Among the arginines that crowd one face of this target sits a phenylalanine in a loop, a greasy ring in a strongly charged neighborhood. The target is peptide deformylase from Planctomycetia, possibly a single domain of it, an enzyme that trims the formyl group from the start of newly made bacterial proteins. The binder is a small helical protein of 93 residues.

Target sequence: MPIDPGSLRLVHYPDPVLRFRARPVPQVNAHVLEVAQRMIELMAQHEGIGLAAPQVGLPWRLFVCHVPAVAPSGDEPGRSPHDNPPTATAAPAVYINPVLREPSAHTEMMSEGCLSLPEIAGGVVRPEQITIEATGADGALFTARSGGLLARCWQHEQDHLDGRLIIDRFTTAAREKARAALRRLDDAARK

Starting binder sequence: SMKAVADMSLEEKKAFLKENLRDLRDELRALIASDMVGEARRQELFSLEGAYEQMKRFAEQIRAEDPNADFSEDSRQIEELLEEAKRLLEEAQ

Predicted starting complex, target first:
Amino acid sequence: MPIDPGSLRLVHYPDPVLRFRARPVPQVNAHVLEVAQRMIELMAQHEGIGLAAPQVGLPWRLFVCHVPAVAPSGDEPGRSPHDNPPTATAAPAVYINPVLREPSAHTEMMSEGCLSLPEIAGGVVRPEQITIEATGADGALFTARSGGLLARCWQHEQDHLDGRLIIDRFTTAAREKARAALRRLDDAARK
Amino acid sequence: SMKAVADMSLEEKKAFLKENLRDLRDELRALIASDMVGEARRQELFSLEGAYEQMKRFAEQIRAEDPNADFSEDSRQIEELLEEAKRLLEEAQ
């Protein structure tokens, strides 16, 4: 039975779908693209920069992202789709059946949150640059490299497709700080 | 099929859980055989433990609809692999 894109809603930990390995999308068709467009709308509504299909209950290897550009200001470096490699997106992007390759040796720790883990954030170490191979909204296979926040977003969303959550990557101290919030989410789901 | 998990039939949920339990077993075996060390190994083990906890929760949902659904052999194999992986992590510390 085809999915009604209008019925898609964000799921929260500990929904089991967040821990399953997502399955490949066998064909990029109009229906898959309607789902991706709805995911872009949900991502924007919740002020996120990325959203993976498991976060809306679909065990599909599909994610969307939009990392807006930010001009440099004072001591703060900006981010731009024109950086080399890009650190932002010019518009929302669709990644179907993505594979990540060639992580940089250099890593960076940044605070990450997750729309499916409300009130939880913590430091996560990830490679600063990475290459993606995916099928885009036009149905064509592409390869691209990114850095900074865009690269982090790709890795965060790919984790969702592999049943991985940011809490798995927290230090022991950060995980302990998250324990009460995780318990509240777990208790809410049991009701 | 390309369904949301919530829309799967009981039989589709059983098959989907079996696939994921098989994947988990394969991932645990790969972790045990790997030369992964330190924090990377700890994070991976934590991910696989978390995945198993949610798969057990899903199995409980299935058994609520079909009390005869049986995942005990899968559970036994995975729990043995988790204990082995945990032992290896403790040895490396």

The phenylalanine is Phe20 of the target. In the starting model, the binder's Phe16, Asn20, Met55 and Phe58 all packed against it. Around it, binder acids faced target arginines: Glu19 and Asp23 paired with Arg23, Glu27 with Arg21 and Arg164, and Glu44 with Arg164. At one edge, the binder's N-terminal loop laid Met2 on Pro26 and Trp60. At the other, its second helix set Phe46 and Ser47 beside Asp168.

All the structures are computer models, and whether each change helped or hurt binding was likewise predicted, never tested at the bench. Each variant was compared with the current lead, beginning with the starting design.

### Aspartate in place of Phe46

This mutation, on the binder's second helix, was predicted to leave binding about unchanged, so the lead stayed as it was. Phe46 had packed against the target's Asp168 and Arg175. The shorter, negatively charged aspartate made only slight contact with either. It could in principle attract Arg175 but repel Asp168, and those effects may roughly have offset each other along with the lost packing.

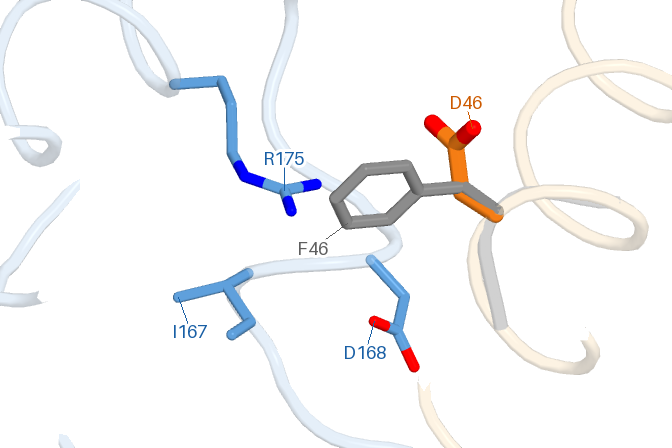
Aspartate (orange) in place of the binder's Phe46 (gray), with the target's Ile167, Asp168 and Arg175 in blue. Each close-up shows one of several predicted models, with close polar atoms joined by dashes; only those that persist from model to model count as bonds in the text.

### Leucine in place of Met2

Binding was predicted to be much the same with this mutation in the N-terminal loop, and the lead did not change. Methionine and leucine are both greasy and similar in size, and leucine still packed against the target's Pro26 and Trp60. The hydrogen bond from the binder's backbone at this position to Trp60 was gone from the model. The preserved greasy contact probably explains why so little changed.

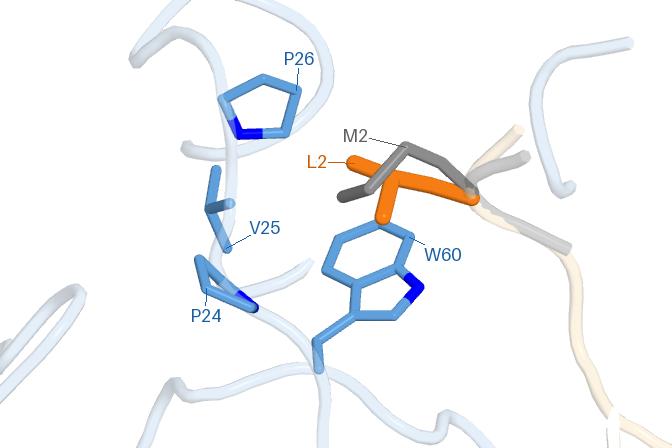
Leucine in place of the binder's Met2, near the target's Pro24, Val25, Pro26 and Trp60.

### Glycine in place of Gln54

This variant was predicted to strengthen binding, and it became the current lead. Gln54, on the second helix, had packed against the target's Pro14, Pro16 and Arg19. Glycine has no side chain to offer, and only faint contact with Pro16 and Arg19 remained.

The gains appeared around it. Gly50 of the binder formed a backbone hydrogen bond to Arg19, Gln43 formed a hydrogen bond to Arg169, and Arg57 packed against Pro14, while Ala51 lost its packing on Arg19. One plausible reading is that removing a midsized polar side chain gave its neighbors room to settle. Glycine usually makes a helix less stable, a cost to keep in mind.

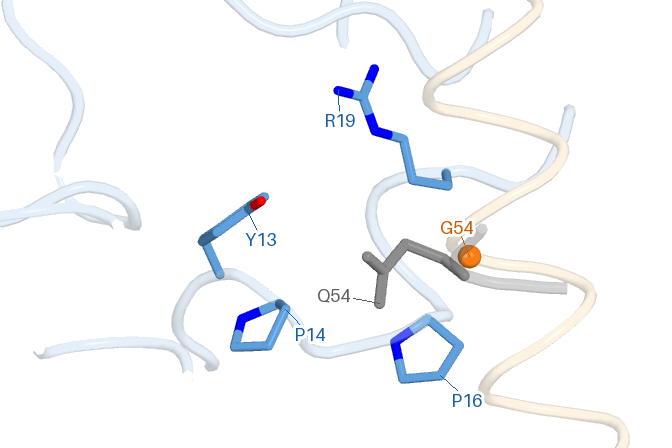
Glycine in place of the binder's Gln54, with the target's Tyr13, Pro14, Pro16 and Arg19.

### Alanine in place of Ser47

Tested on the glycine-bearing lead, this mutation was predicted to make no clear difference, and the lead was kept. Ser47 had packed against the target's Arg164 and Asp168 and formed a hydrogen bond to Asp168. Alanine kept the packing but, lacking a hydroxyl, could not keep the hydrogen bond. The bond between the binder's Gln43 and Arg169 also disappeared. The small side chain's packing may matter more here than its polar group.

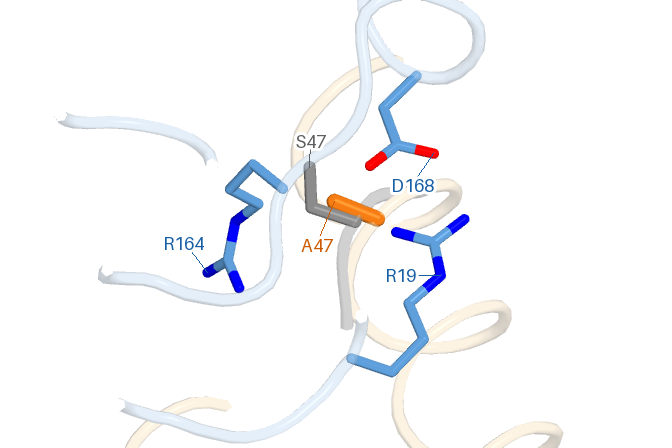
Alanine in place of the binder's Ser47, with the target's Arg19, Arg164 and Asp168.

### Glutamine in place of Glu19

No real shift in binding was predicted here, so Glu19 stayed in the lead. On the first helix, it had packed against the target's Arg23 and formed a salt bridge with it. Glutamine is almost the same size but uncharged; the salt bridge was lost and only light contact remained. A salt bridge at a wet surface often earns little, because both partners must give up water to form it, which may be the case here.

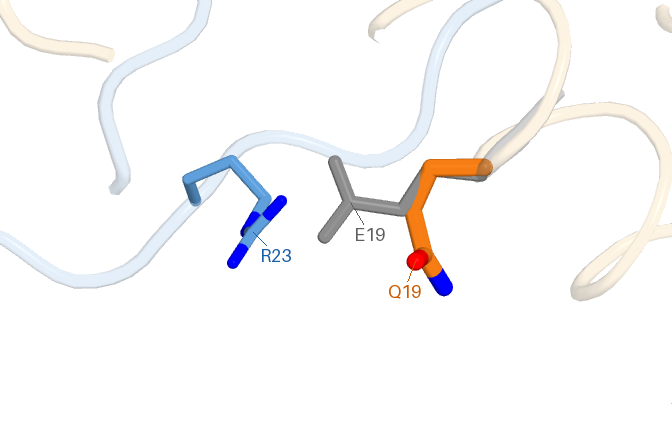
Glutamine in place of the binder's Glu19, with the target's Arg23.

### Glutamine in place of Asn20

With this mutation, binding was predicted to strengthen, and the variant became the current lead, now carrying both Gly54 and Gln20. Asn20, on the first helix, had packed against the target's Phe20 while its side chain formed a hydrogen bond to the backbone of Arg21. Glutamine, with the same amide on a chain one carbon longer, did both as well.

Elsewhere, the binder's Val5 now packed against Phe20, while Met55 no longer did. The extra length may suit this spot better, but the listed contacts at the position itself are the same before and after, so they do not settle the cause.

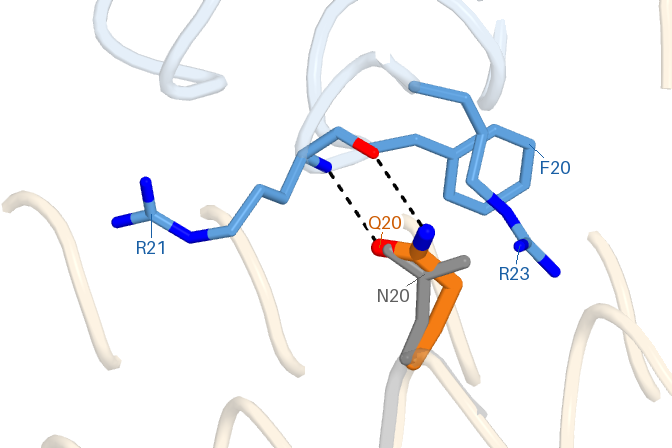
Glutamine in place of the binder's Asn20, with the target's Phe20, Arg21 and Arg23.

### Isoleucine in place of Ala51

This larger side chain was predicted to bind about as well as the alanine, and the lead remained unchanged. In the second helix of the lead, Ala51 had made only passing contact with the target's Arg19. Isoleucine packed against Gly163 instead. Glycine has no side chain to pack against, so the added greasy bulk probably found little to hold.

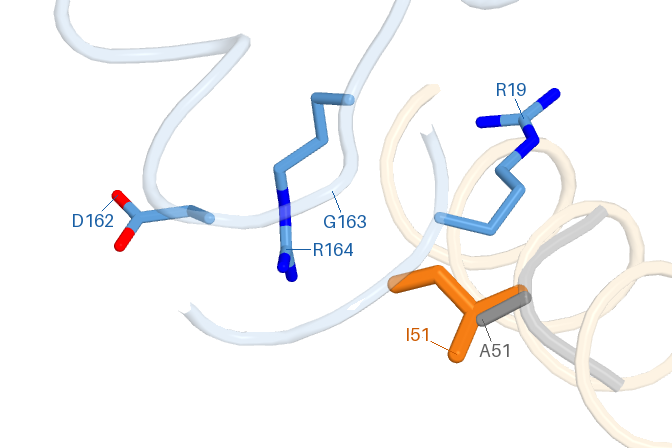
Isoleucine in place of the binder's Ala51, with the target's Arg19, Asp162, Gly163 and Arg164.

### Proline in place of Ala4

Here too the predicted change in binding was negligible, and alanine was retained. Ala4, in the N-terminal loop, had lightly touched the target's Ile3, Gly57, Leu58 and Pro59. The larger proline packed against Leu58, a reasonable greasy pairing. That one added contact was apparently too modest to register.

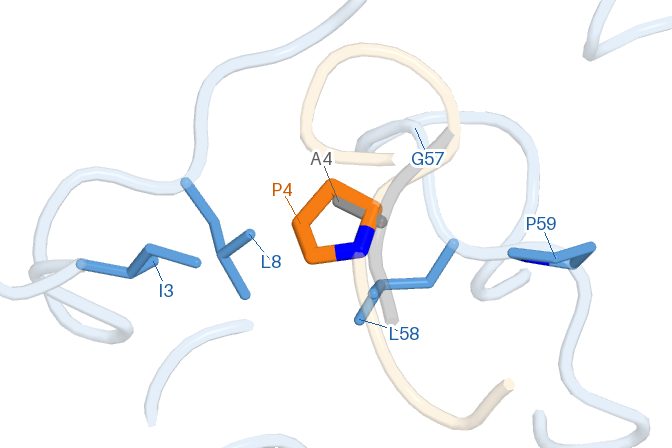
Proline in place of the binder's Ala4, with the target's Ile3, Leu8, Gly57, Leu58 and Pro59.

### Alanine in place of Ser47, with Gln20 present

Repeated on the newer lead, this mutation was again predicted to leave binding about level, and Ser47 stayed. Alanine again packed against the target's Arg164 and Asp168 and again gave up the hydrogen bond to Asp168. This time no other contact was lost alongside it. The result fits the earlier reading that the hydroxyl contributes little.

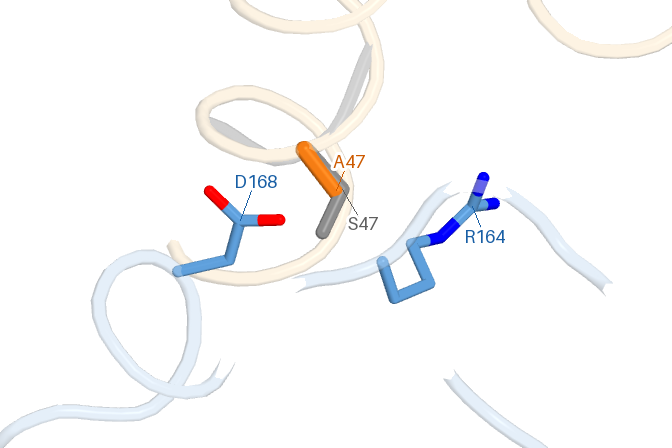
Alanine in place of the binder's Ser47, with the target's Arg164 and Asp168.

### Histidine in place of Gln43

Swapping in histidine was predicted to have no appreciable effect, so the lead kept its glutamine. Gln43, on the second helix, packed against the target's Arg169 and its side chain formed a hydrogen bond to that residue's backbone. Histidine, also polar and able to form hydrogen bonds, reproduced both contacts. That likeness is probably why the two were hard to tell apart.

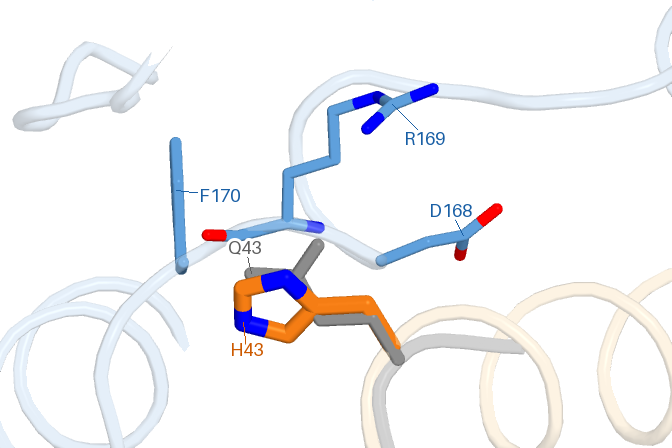
Histidine in place of the binder's Gln43, with the target's Asp168, Arg169 and Phe170.

### Alanine in place of Phe46

Cutting this side chain back to a single carbon was predicted to leave binding nearly the same, and Phe46 was retained. The phenylalanine had packed against the target's Asp168 and Arg175; alanine kept contact with Asp168 alone. Since aspartate had also been tolerated here, the aromatic ring seems to add little at this edge of the interface.

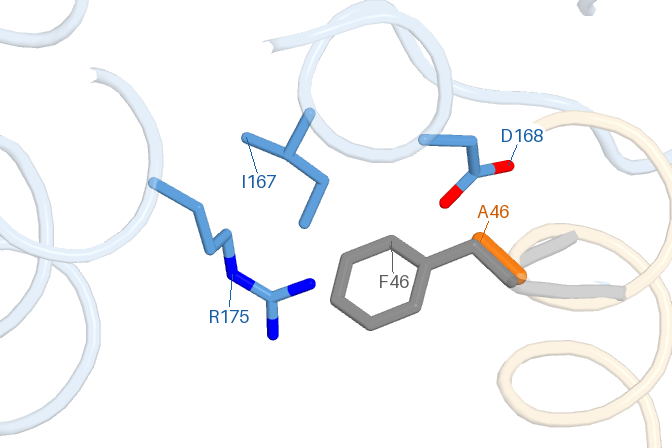
Alanine in place of the binder's Phe46, with the target's Ile167, Asp168 and Arg175.

### Glycine in place of Lys3

This loop mutation was predicted to be neutral, and the lead did not move. Lys3 had only grazed the target's Ile3, Leu58, Pro59 and Trp60. Glycine did the same, with a slight touch on Met1, and the backbone hydrogen bond from the binder's Met2 to Trp60 appeared. The lysine side chain had little contact to lose, which fits the flat result.

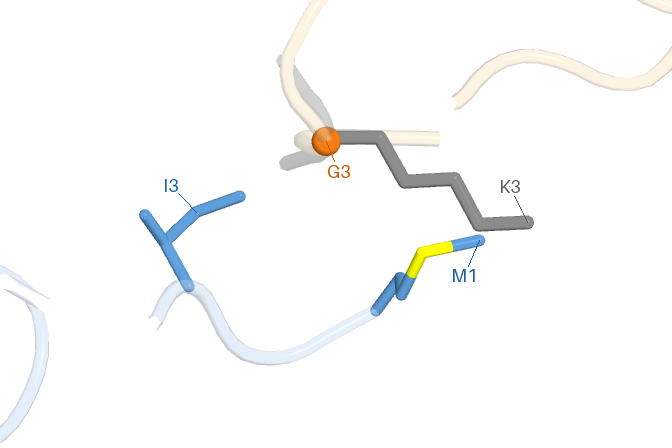
Glycine in place of the binder's Lys3, with the target's Met1 and Ile3.

### Glutamate in place of Gln61

Adding a negative charge near the end of the interface was predicted to change binding hardly at all, so glutamine stayed. Both side chains touched the target's Pro16 only lightly, though the binder's Arg57 now packed against that proline as well. Proline carries no charge for glutamate to pair with, so the new charge probably had little to act on.

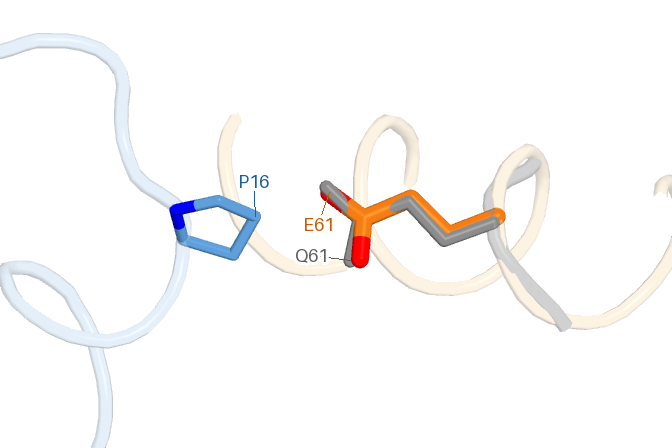
Glutamate in place of the binder's Gln61, with the target's Pro16.

### Tryptophan in place of Phe46

Going larger at this position was also predicted to give roughly equal binding, and the lead was unchanged. Tryptophan kept the packing on the target's Asp168 and Arg175 and added Thr172. Nearby, the binder's Gln43 packed against Asp168 and its Arg57 against Pro16. Even so, the extra contacts brought no clear predicted gain, in keeping with a position that is insensitive to size.

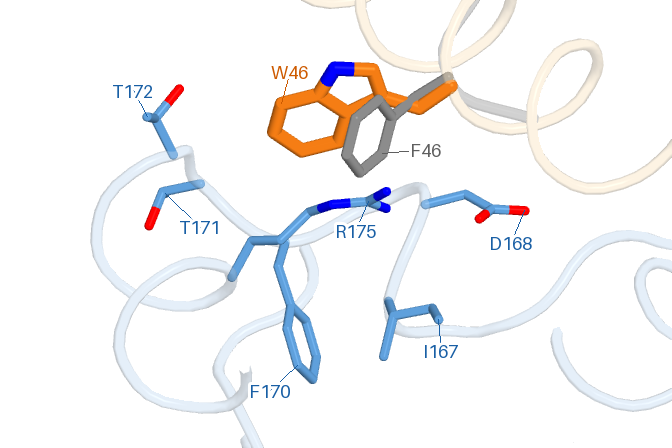
Tryptophan in place of the binder's Phe46, with the target's Ile167, Asp168, Phe170, Thr171, Thr172 and Arg175.

### Asparagine in place of Glu27

This variant was predicted to bind about as well as the lead, which kept its glutamate. On the first helix, Glu27 had formed salt bridges with the target's Arg21 and Arg164. The shorter, uncharged asparagine made no lasting contact with the target. As with Glu19, the salt bridges may have been worth little after the cost of shedding water.

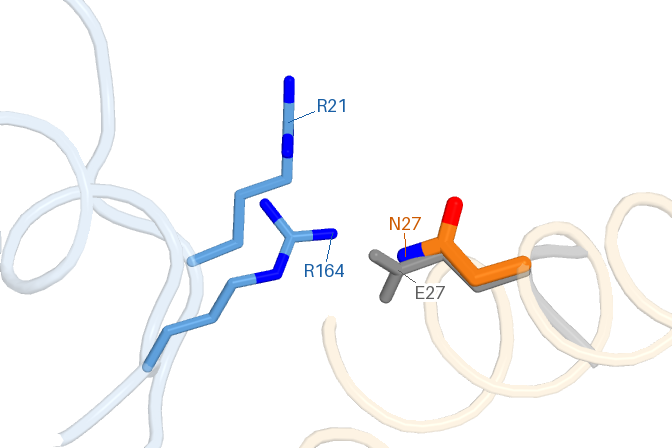
Asparagine in place of the binder's Glu27, with the target's Arg21 and Arg164.

### What this target wants from a binder

The best design was the lead carrying glycine at position 54 and glutamine at position 20. Together, these mutations were predicted to strengthen binding by a large margin over the start.

Final binder sequence: SMKAVADMSLEEKKAFLKEQLRDLRDELRALIASDMVGEARRQELFSLEGAYEGMKRFAEQIRAEDPNADFSEDSRQIEELLEEAKRLLEEAQ

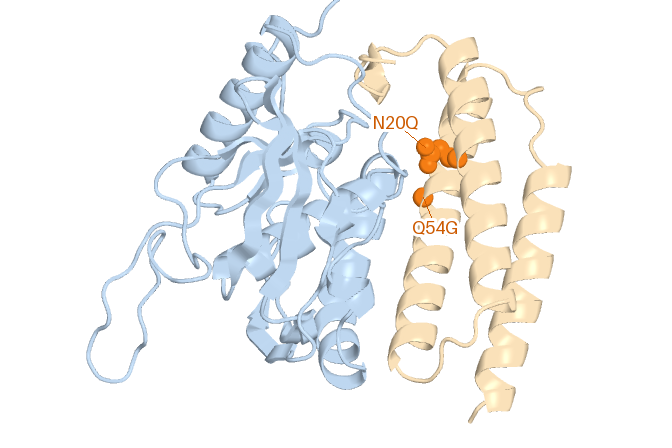
The whole final complex, target in pale blue and binder in pale orange, with the side chains that differ from the start as orange spheres.

In the final model, greasy side chains cover the target's greasy patches: Phe16, Val5 and Phe58 meet Phe20, and Met2 lies among Val25, Pro26, Val32 and Trp60. Leucine looked equally acceptable at position 2; the other three were never varied. Acids at 19, 27 and 44 face the arginines, and Arg57 pairs with Asp186.

The predictions favor a side chain at position 20 that can both pack on Phe20 and reach the backbone of Arg21, with glutamine ahead of asparagine. They also favor glycine over glutamine at position 54, though neighboring contacts shifted in both cases, so the reasons remain uncertain.

Other positions look forgiving. Position 46 accepted aspartate, alanine and tryptophan, position 47 needed no hydroxyl, and position 43 took either of two polar side chains. Losing the acid at 19 or 27 was not predicted to hurt, but each was removed singly, so losing both remains untested.

The main thing to avoid, on these predictions, is a midsized polar side chain such as glutamine at position 54. It is also unwise to count on extra bulk at the edges: larger side chains at 4, 46 and 51 gained contacts without a clear predicted benefit. General chemistry adds a caution that was not tested here: new positive charges facing the arginine cluster would be expected to repel it.